# Design review: a minibinder against a Magnetobacterium primosome component

The starting design was an 84-residue helical minibinder set against a primosome component from Magnetobacterium. All structures and binding effects were computed rather than measured.

Target sequence: MDDLERLAWEMPPVYHRVFYWLRQNMTREEKLVPVNRGVGVWLTSCMLLTSYDTIARGVSYYERGIEHVPSKKTIGSVLSWLQRNGVINYVSNSSGTTITVHVSDTVET

Starting binder sequence: SLAARKARLRRRIRRLKQAIKNTNNAIDNVIPQIFQAEEELEEAGGSAAIKREIRRLDRILANLERRKDRLERQLDRAEEELAA

Here is the predicted structure of the unmutated complex.
């Protein structure tokens, strides 16, 4: 997350807002899962079923009384960027958008 | 009658809500295709065929957005009529 937070600082603010929104809205179920020899990772079952429209409205903001809602294409760019960087996986189809958020906090146990 | 009119409005509202949901799902399905095609265009160094595909997908998206806007306006009007 530290590397992502650093990189997101250099991207448009909407990138950070979407990432925060996803973490706020994902399921919260934690499980320790071994991922490397001698390294365990605390994973949450961090999934949500949503839509680009819902995400866009969730990260909107007001400026001088005017609501600024990111376009759905902007949301798509952010999700693609997060996926390329290993932060999420997502699938969009006619039933909606399912997102899994990867928590990379590593716990040596 | 008033009861019959309200029953028709409730059925219309249900149909509009379902149509909006279907339109949202179609939008979510199209947007990843646009980004996949844009990535392919960059890798191919500017293929004319891929550019045509992107324009086609952008047109579909624009049509879906206009359809969504129309459906939302129709839903708002139907809900106002039901409340009256």

On binder helix 1, N25 hydrogen-bonded to the backbone of target S94, D28 sat against target S51, Y52 and T97, and I27, I31 and F35 lay along target Y52, K72, G76 and S77. On helix 2, D58, E65, K68 and E72 formed salt bridges with target K73, K72, D53 and R57, respectively. Each variant was built on, and compared with, the best design so far, called the reference.

## 1. E to D at position 65

This substitution was predicted to make the binder tighter than the starting design, and it was carried forward. On helix 2, E65 had both packed against target K72 and formed a salt bridge with it. D65 kept only the bridge, perhaps holding it at a lower cost in flexibility.

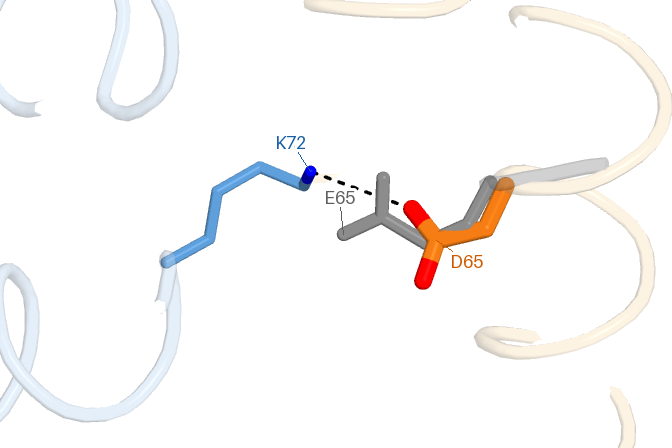
E to D at position 65 beside target K72, with the old binder laid onto the new pose (old side chain gray, new orange, target blue). Here and below, any dashes link polar atoms that lie close in one sampled model; the text follows the consensus of the predictions, so the two can differ.

## 2. D to Y at position 28

Bearing Y28, the binder was predicted to bind far less strongly, and no reliable pose emerged. D28 had nestled against target S51 and Y52, hydrogen-bonding to T97 and the Y52 backbone. A bulky ring probably could not reproduce that arrangement.

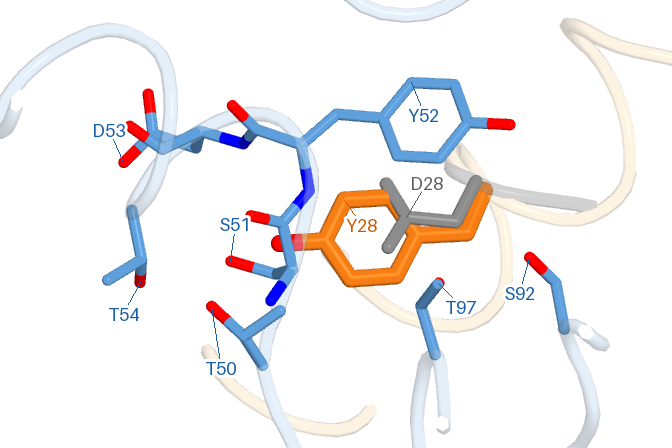
D to Y at position 28, overlaid on the earlier pose, with target T50 to T54, S92 and T97.

## 3. E to N at position 72

Modeling suggested a large loss of affinity with N72, whose placement on the target was uncertain. Binder E72, on helix 2, had paired with target R57. That attraction, which a neutral amide cannot supply, apparently outweighed any repulsion from nearby target D53.

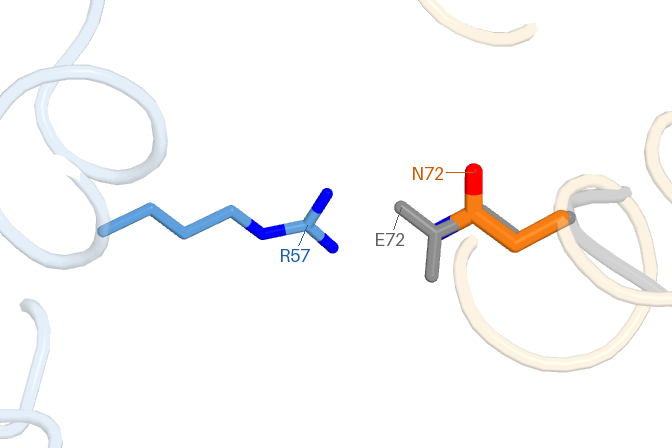
E to N at position 72, overlaid on the earlier pose, with target R57.

## 4. D to N at position 28

N28 likely made a much looser binder, with no dependable pose. Asparagine is nearly aspartate's size, but it is uncharged and trades an acceptor oxygen for a donor group. Bonding to target T97 and the Y52 backbone therefore seemed to need the carboxylate itself.

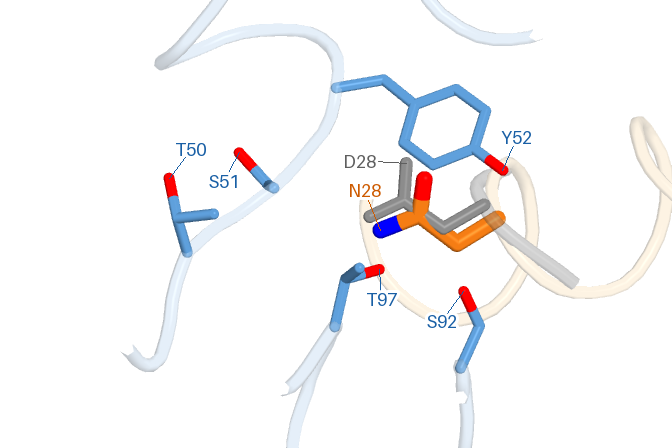
D to N at position 28, overlaid on the earlier pose, with target T50, S51, Y52, S92 and T97.

## 5. F to Y at position 35

With Y35, the binder was expected to bind less strongly, and its pose was unresolved. F35, on helix 1, had rested on target K73, G76 and S77. The added hydroxyl may have been hard to accommodate so close to the target helix.

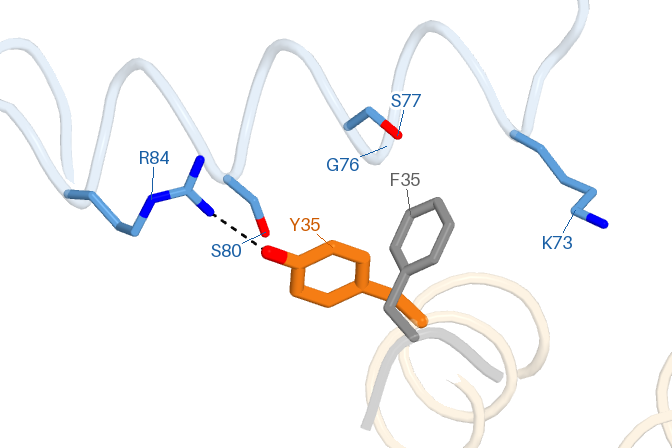
F to Y at position 35, with target K73, G76, S77, S80 and R84.

## 6. I to S at position 31

Computed affinity fell sharply with S31, and the binder could not be placed with confidence. I31 had packed against target Y52, K72 and K73. Small, polar serine presumably left the tyrosine ring and the lysines' hydrocarbon stems without a nonpolar partner.

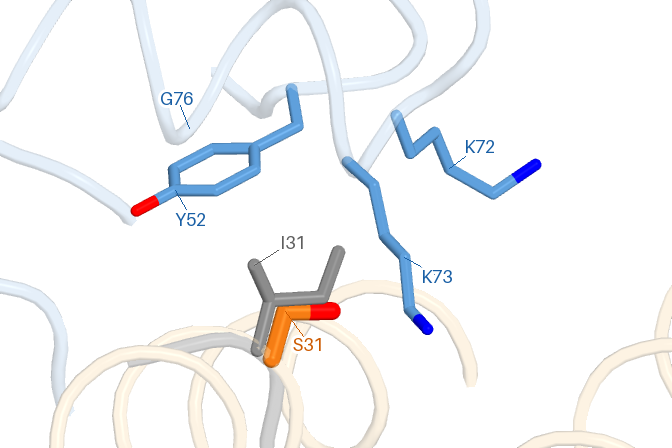
I to S at position 31, overlaid on the earlier pose, with target Y52, K72, K73 and G76.

## 7. N to M at position 29

M29 was predicted to make a much tighter binder, which became the reference. N29, on helix 1, had only grazed target S92, whereas methionine packed against both S92 and N93. Its long, flexible side chain seemed to reach surface that asparagine had left unused.

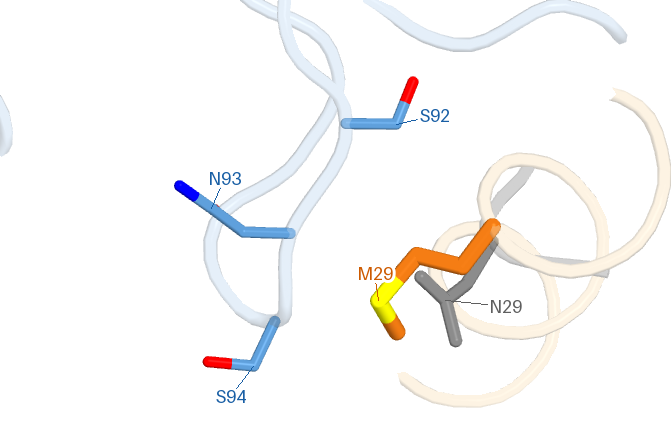
N to M at position 29, with target S92, N93 and S94.

## 8. I to V at position 31

Carrying V31, the binder was predicted to bind far more weakly. Valine still met target Y52 and K72 but no longer reached K73. The penalty was striking for one carbon, suggesting that reach mattered here as well as hydrophobicity.

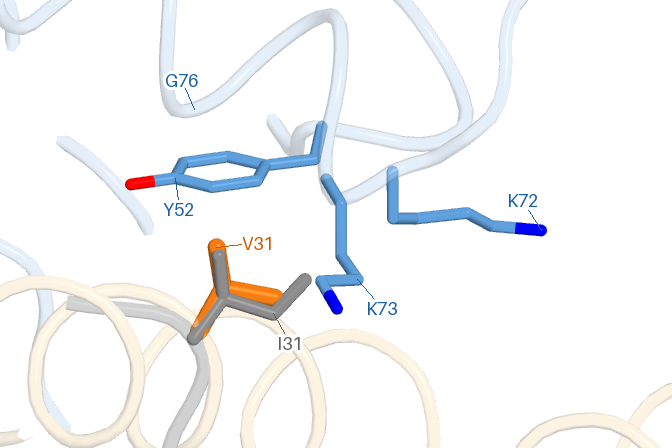
I to V at position 31, with target Y52, K72, K73 and G76.

## 9. M to S at position 29

Modeling suggested that the binder lost affinity with S29. Serine merely brushed target S92 and N93, where methionine had packed. Like the original asparagine, it was probably too short to cover them.

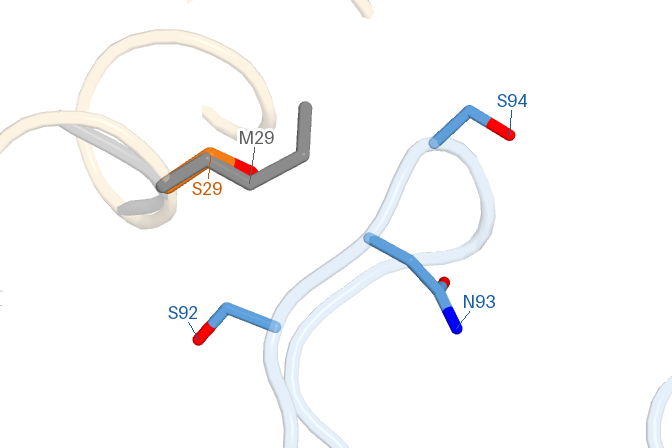
M to S at position 29, with target S92, N93 and S94.

## 10. D to H at position 28

H28 likely loosened binding greatly, and it yielded no trustworthy pose. Histidine can form hydrogen bonds, but its larger, uncharged ring was presumably a poor replacement for the carboxylate beside target S51, Y52 and T97.

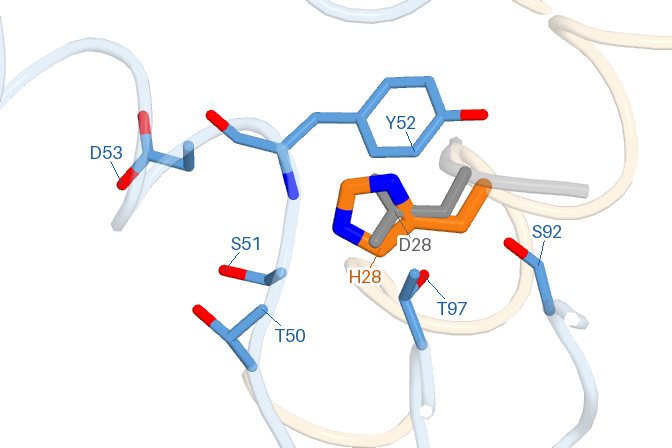
D to H at position 28, overlaid on the earlier pose, with target T50 to D53, S92 and T97.

## 11. F to N at position 35

Bearing N35, the binder had about the same predicted strength, and the reference stood. Asparagine kept contact with target G76 but not K73 or S77, and binder I31 also lost K73. Meanwhile, binder E39 gained a salt bridge to target R84, and binder K68 no longer lay near the like-charged target K72. These shifts may have cancelled out, and the aromatic ring appeared dispensable.

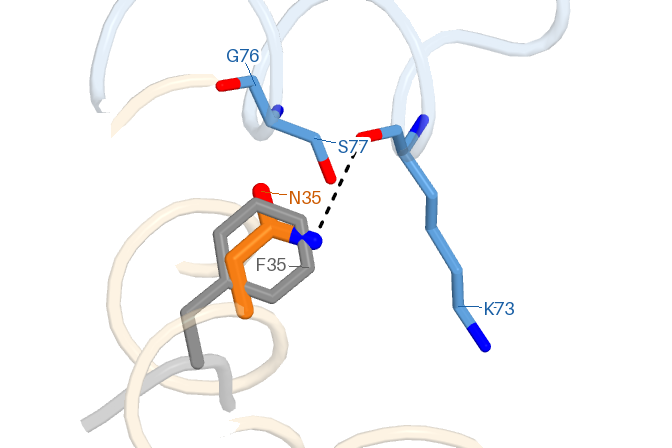
F to N at position 35, with target K73, G76 and S77.

## 12. D to Q at position 28

Modeled affinity dropped steeply with Q28, leaving the pose in doubt. Longer than aspartate and neutral, glutamine probably could not preserve the bonds to target T97 and the Y52 backbone. Like Y, N and H, it lacked a short acidic side chain.

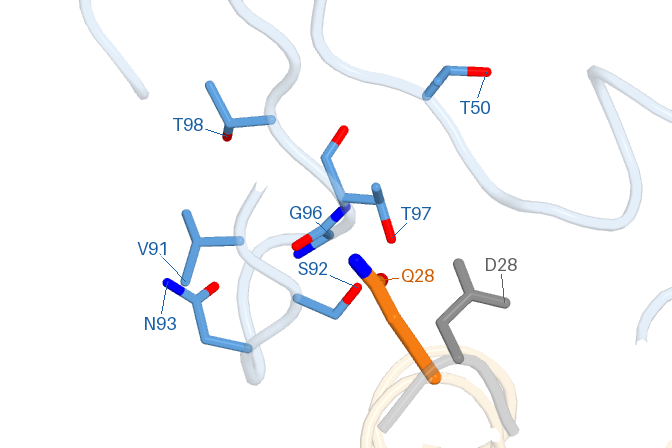
D to Q at position 28, overlaid on the earlier pose, with target T50, V91 to N93 and G96 to T98.

## 13. D to K at position 65

K65 was predicted to make a far looser binder, without a credible pose. D65 had formed a salt bridge with target K72, so the reversal presumably turned attraction into repulsion.

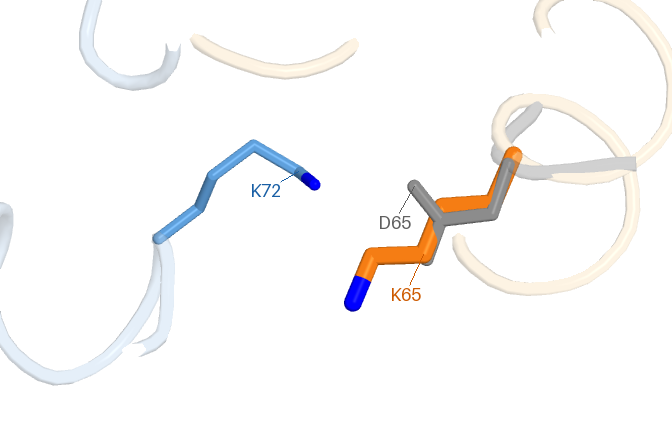
D to K at position 65, overlaid on the earlier pose, with target K72.

## 14. E to W at position 72

With W72, the binder was expected to bind much less strongly, and no clear pose was found. Tryptophan can stack against arginine, but it apparently could not replace the salt bridge to target R57. As with asparagine, the missing charge was the likely cause.

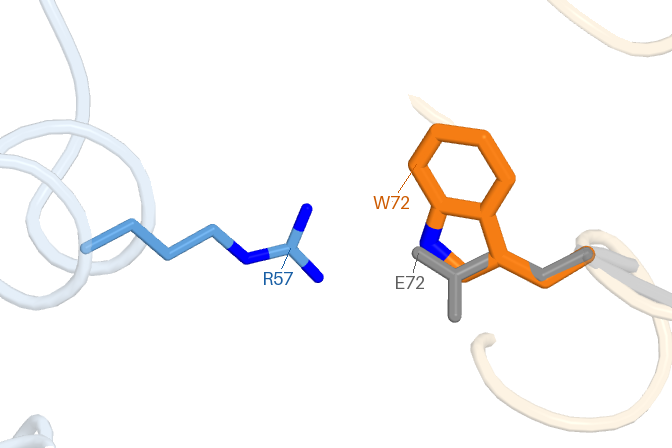
E to W at position 72, overlaid on the earlier pose, with target R57.

## 15. F to L at position 35

Modeling suggested that the binder gained affinity with L35, which was kept. Leucine packed on target G76 alone, giving up K73 and S77. Target K73 also lost its packing with binder I34 and switched its salt bridge from binder D58 to E38. A compact nonpolar side chain may have let the helices settle better, though the contacts did not clearly explain the gain.

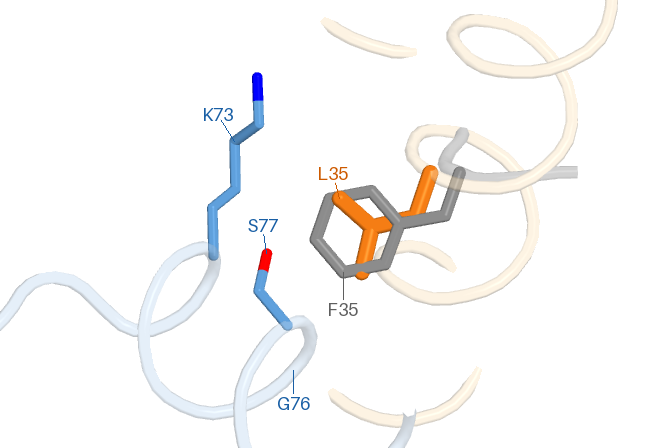
F to L at position 35, with target K73, G76 and S77.

## 16. Q to D at position 18

D18 likely made the binder neither tighter nor looser, and it was not retained. Q18, on helix 1, had skimmed target V35 and N36, while aspartate skimmed only N36. Such marginal contact probably left little to lose.

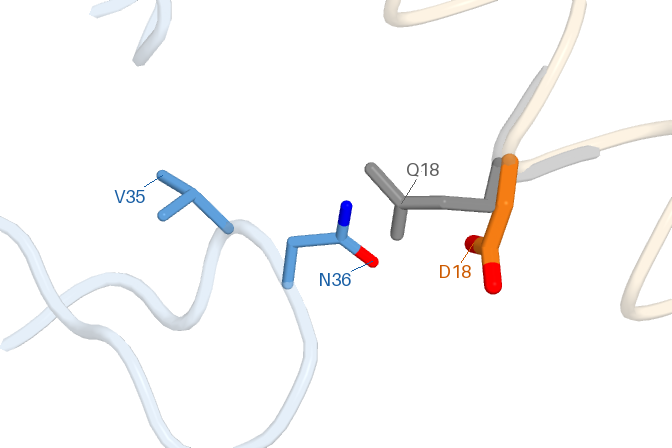
Q to D at position 18, with target V35 and N36.

## 17. I to W at position 31

Bearing W31, the binder was predicted to bind less strongly. Tryptophan still packed on target Y52, K72 and K73, but its neighbors rearranged. Target K72 gained a hydrogen bond with binder N24 and traded its salt bridge with D65 for one with D28, while binder L35 reached target K73. Binder D28 lost its packing on target S51 and its hydrogen bond to T97, suggesting that the larger ring disturbed this anchor.

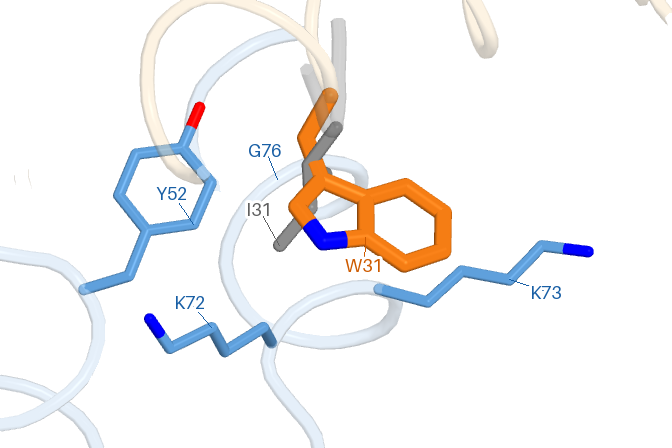
I to W at position 31, with target Y52, K72, K73 and G76.

## 18. P to N at position 32

Computed affinity rose with N32, and the variant became the reference. P32 had scarcely met target Y52, whereas asparagine hydrogen-bonded to Y52 and S92. Binder N25 also gained packing on target G96, and L35 on target K73. The new bonds probably helped, and removing proline may have steadied helix 1.

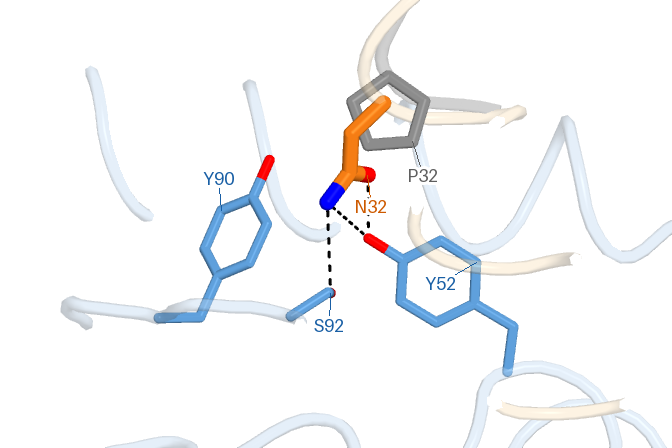
P to N at position 32, with target Y52, Y90 and S92.

## 19. R to M at position 14

M14 left predicted binding essentially unchanged and was not adopted. Neither side chain at this helix 1 position made lasting contact with the target, which likely explained the indifference.

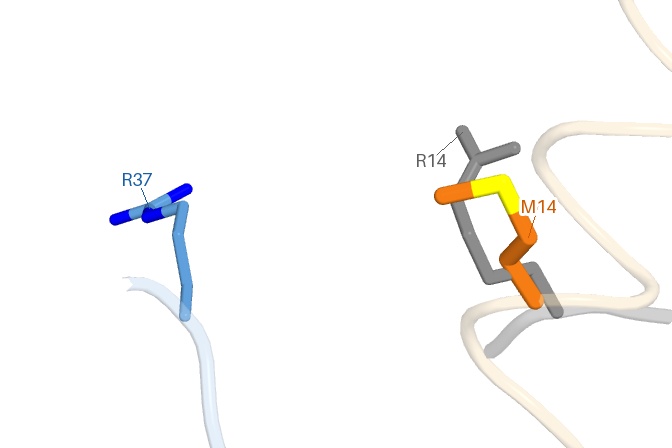
R to M at position 14, with target R37.

## The final design and what the target favors

The best design was variant 18, which combined E to D at position 65, N to M at position 29, F to L at position 35 and P to N at position 32. It was predicted to bind far more tightly than the starting design, with a confidently modeled interface.

Final binder sequence: SLAARKARLRRRIRRLKQAIKNTNNAIDMVINQILQAEEELEEAGGSAAIKREIRRLDRILANLDRRKDRLERQLDRAEEELAA

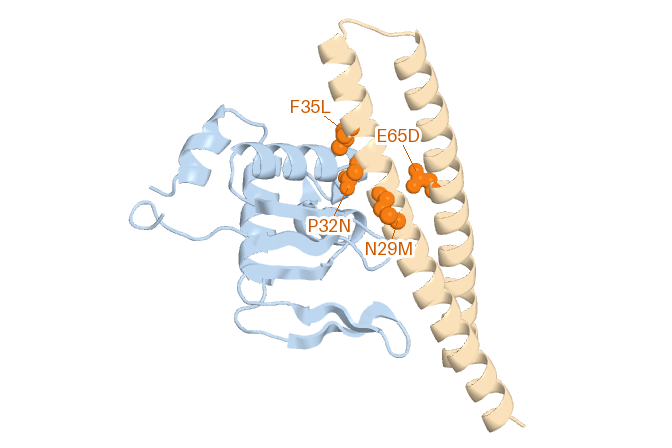
The whole final complex, with the target pale blue, the binder pale orange and the side chains that differ from the start as orange spheres.

On helix 1, the predictions favored a short carboxylate at position 28, facing target T97 and the Y52 backbone, and isoleucine at 31, against target Y52, K72 and K73. They also favored a long nonpolar side chain at 29 over target S92 and N93, a hydrogen-bonding amide at 32 beside target Y52 and S92, and leucine at 35 over target G76. On helix 2, they favored acids: D65 opposite target K72, and E72 opposite target R57. Positions 14 and 18 tolerated the one substitution each received.

The predictions argued against replacing binder D28, even with asparagine, and against shrinking or enlarging I31. They also disfavored short polar side chains at 29, tyrosine at 35, a positive charge at 65 and loss of the acid at 72.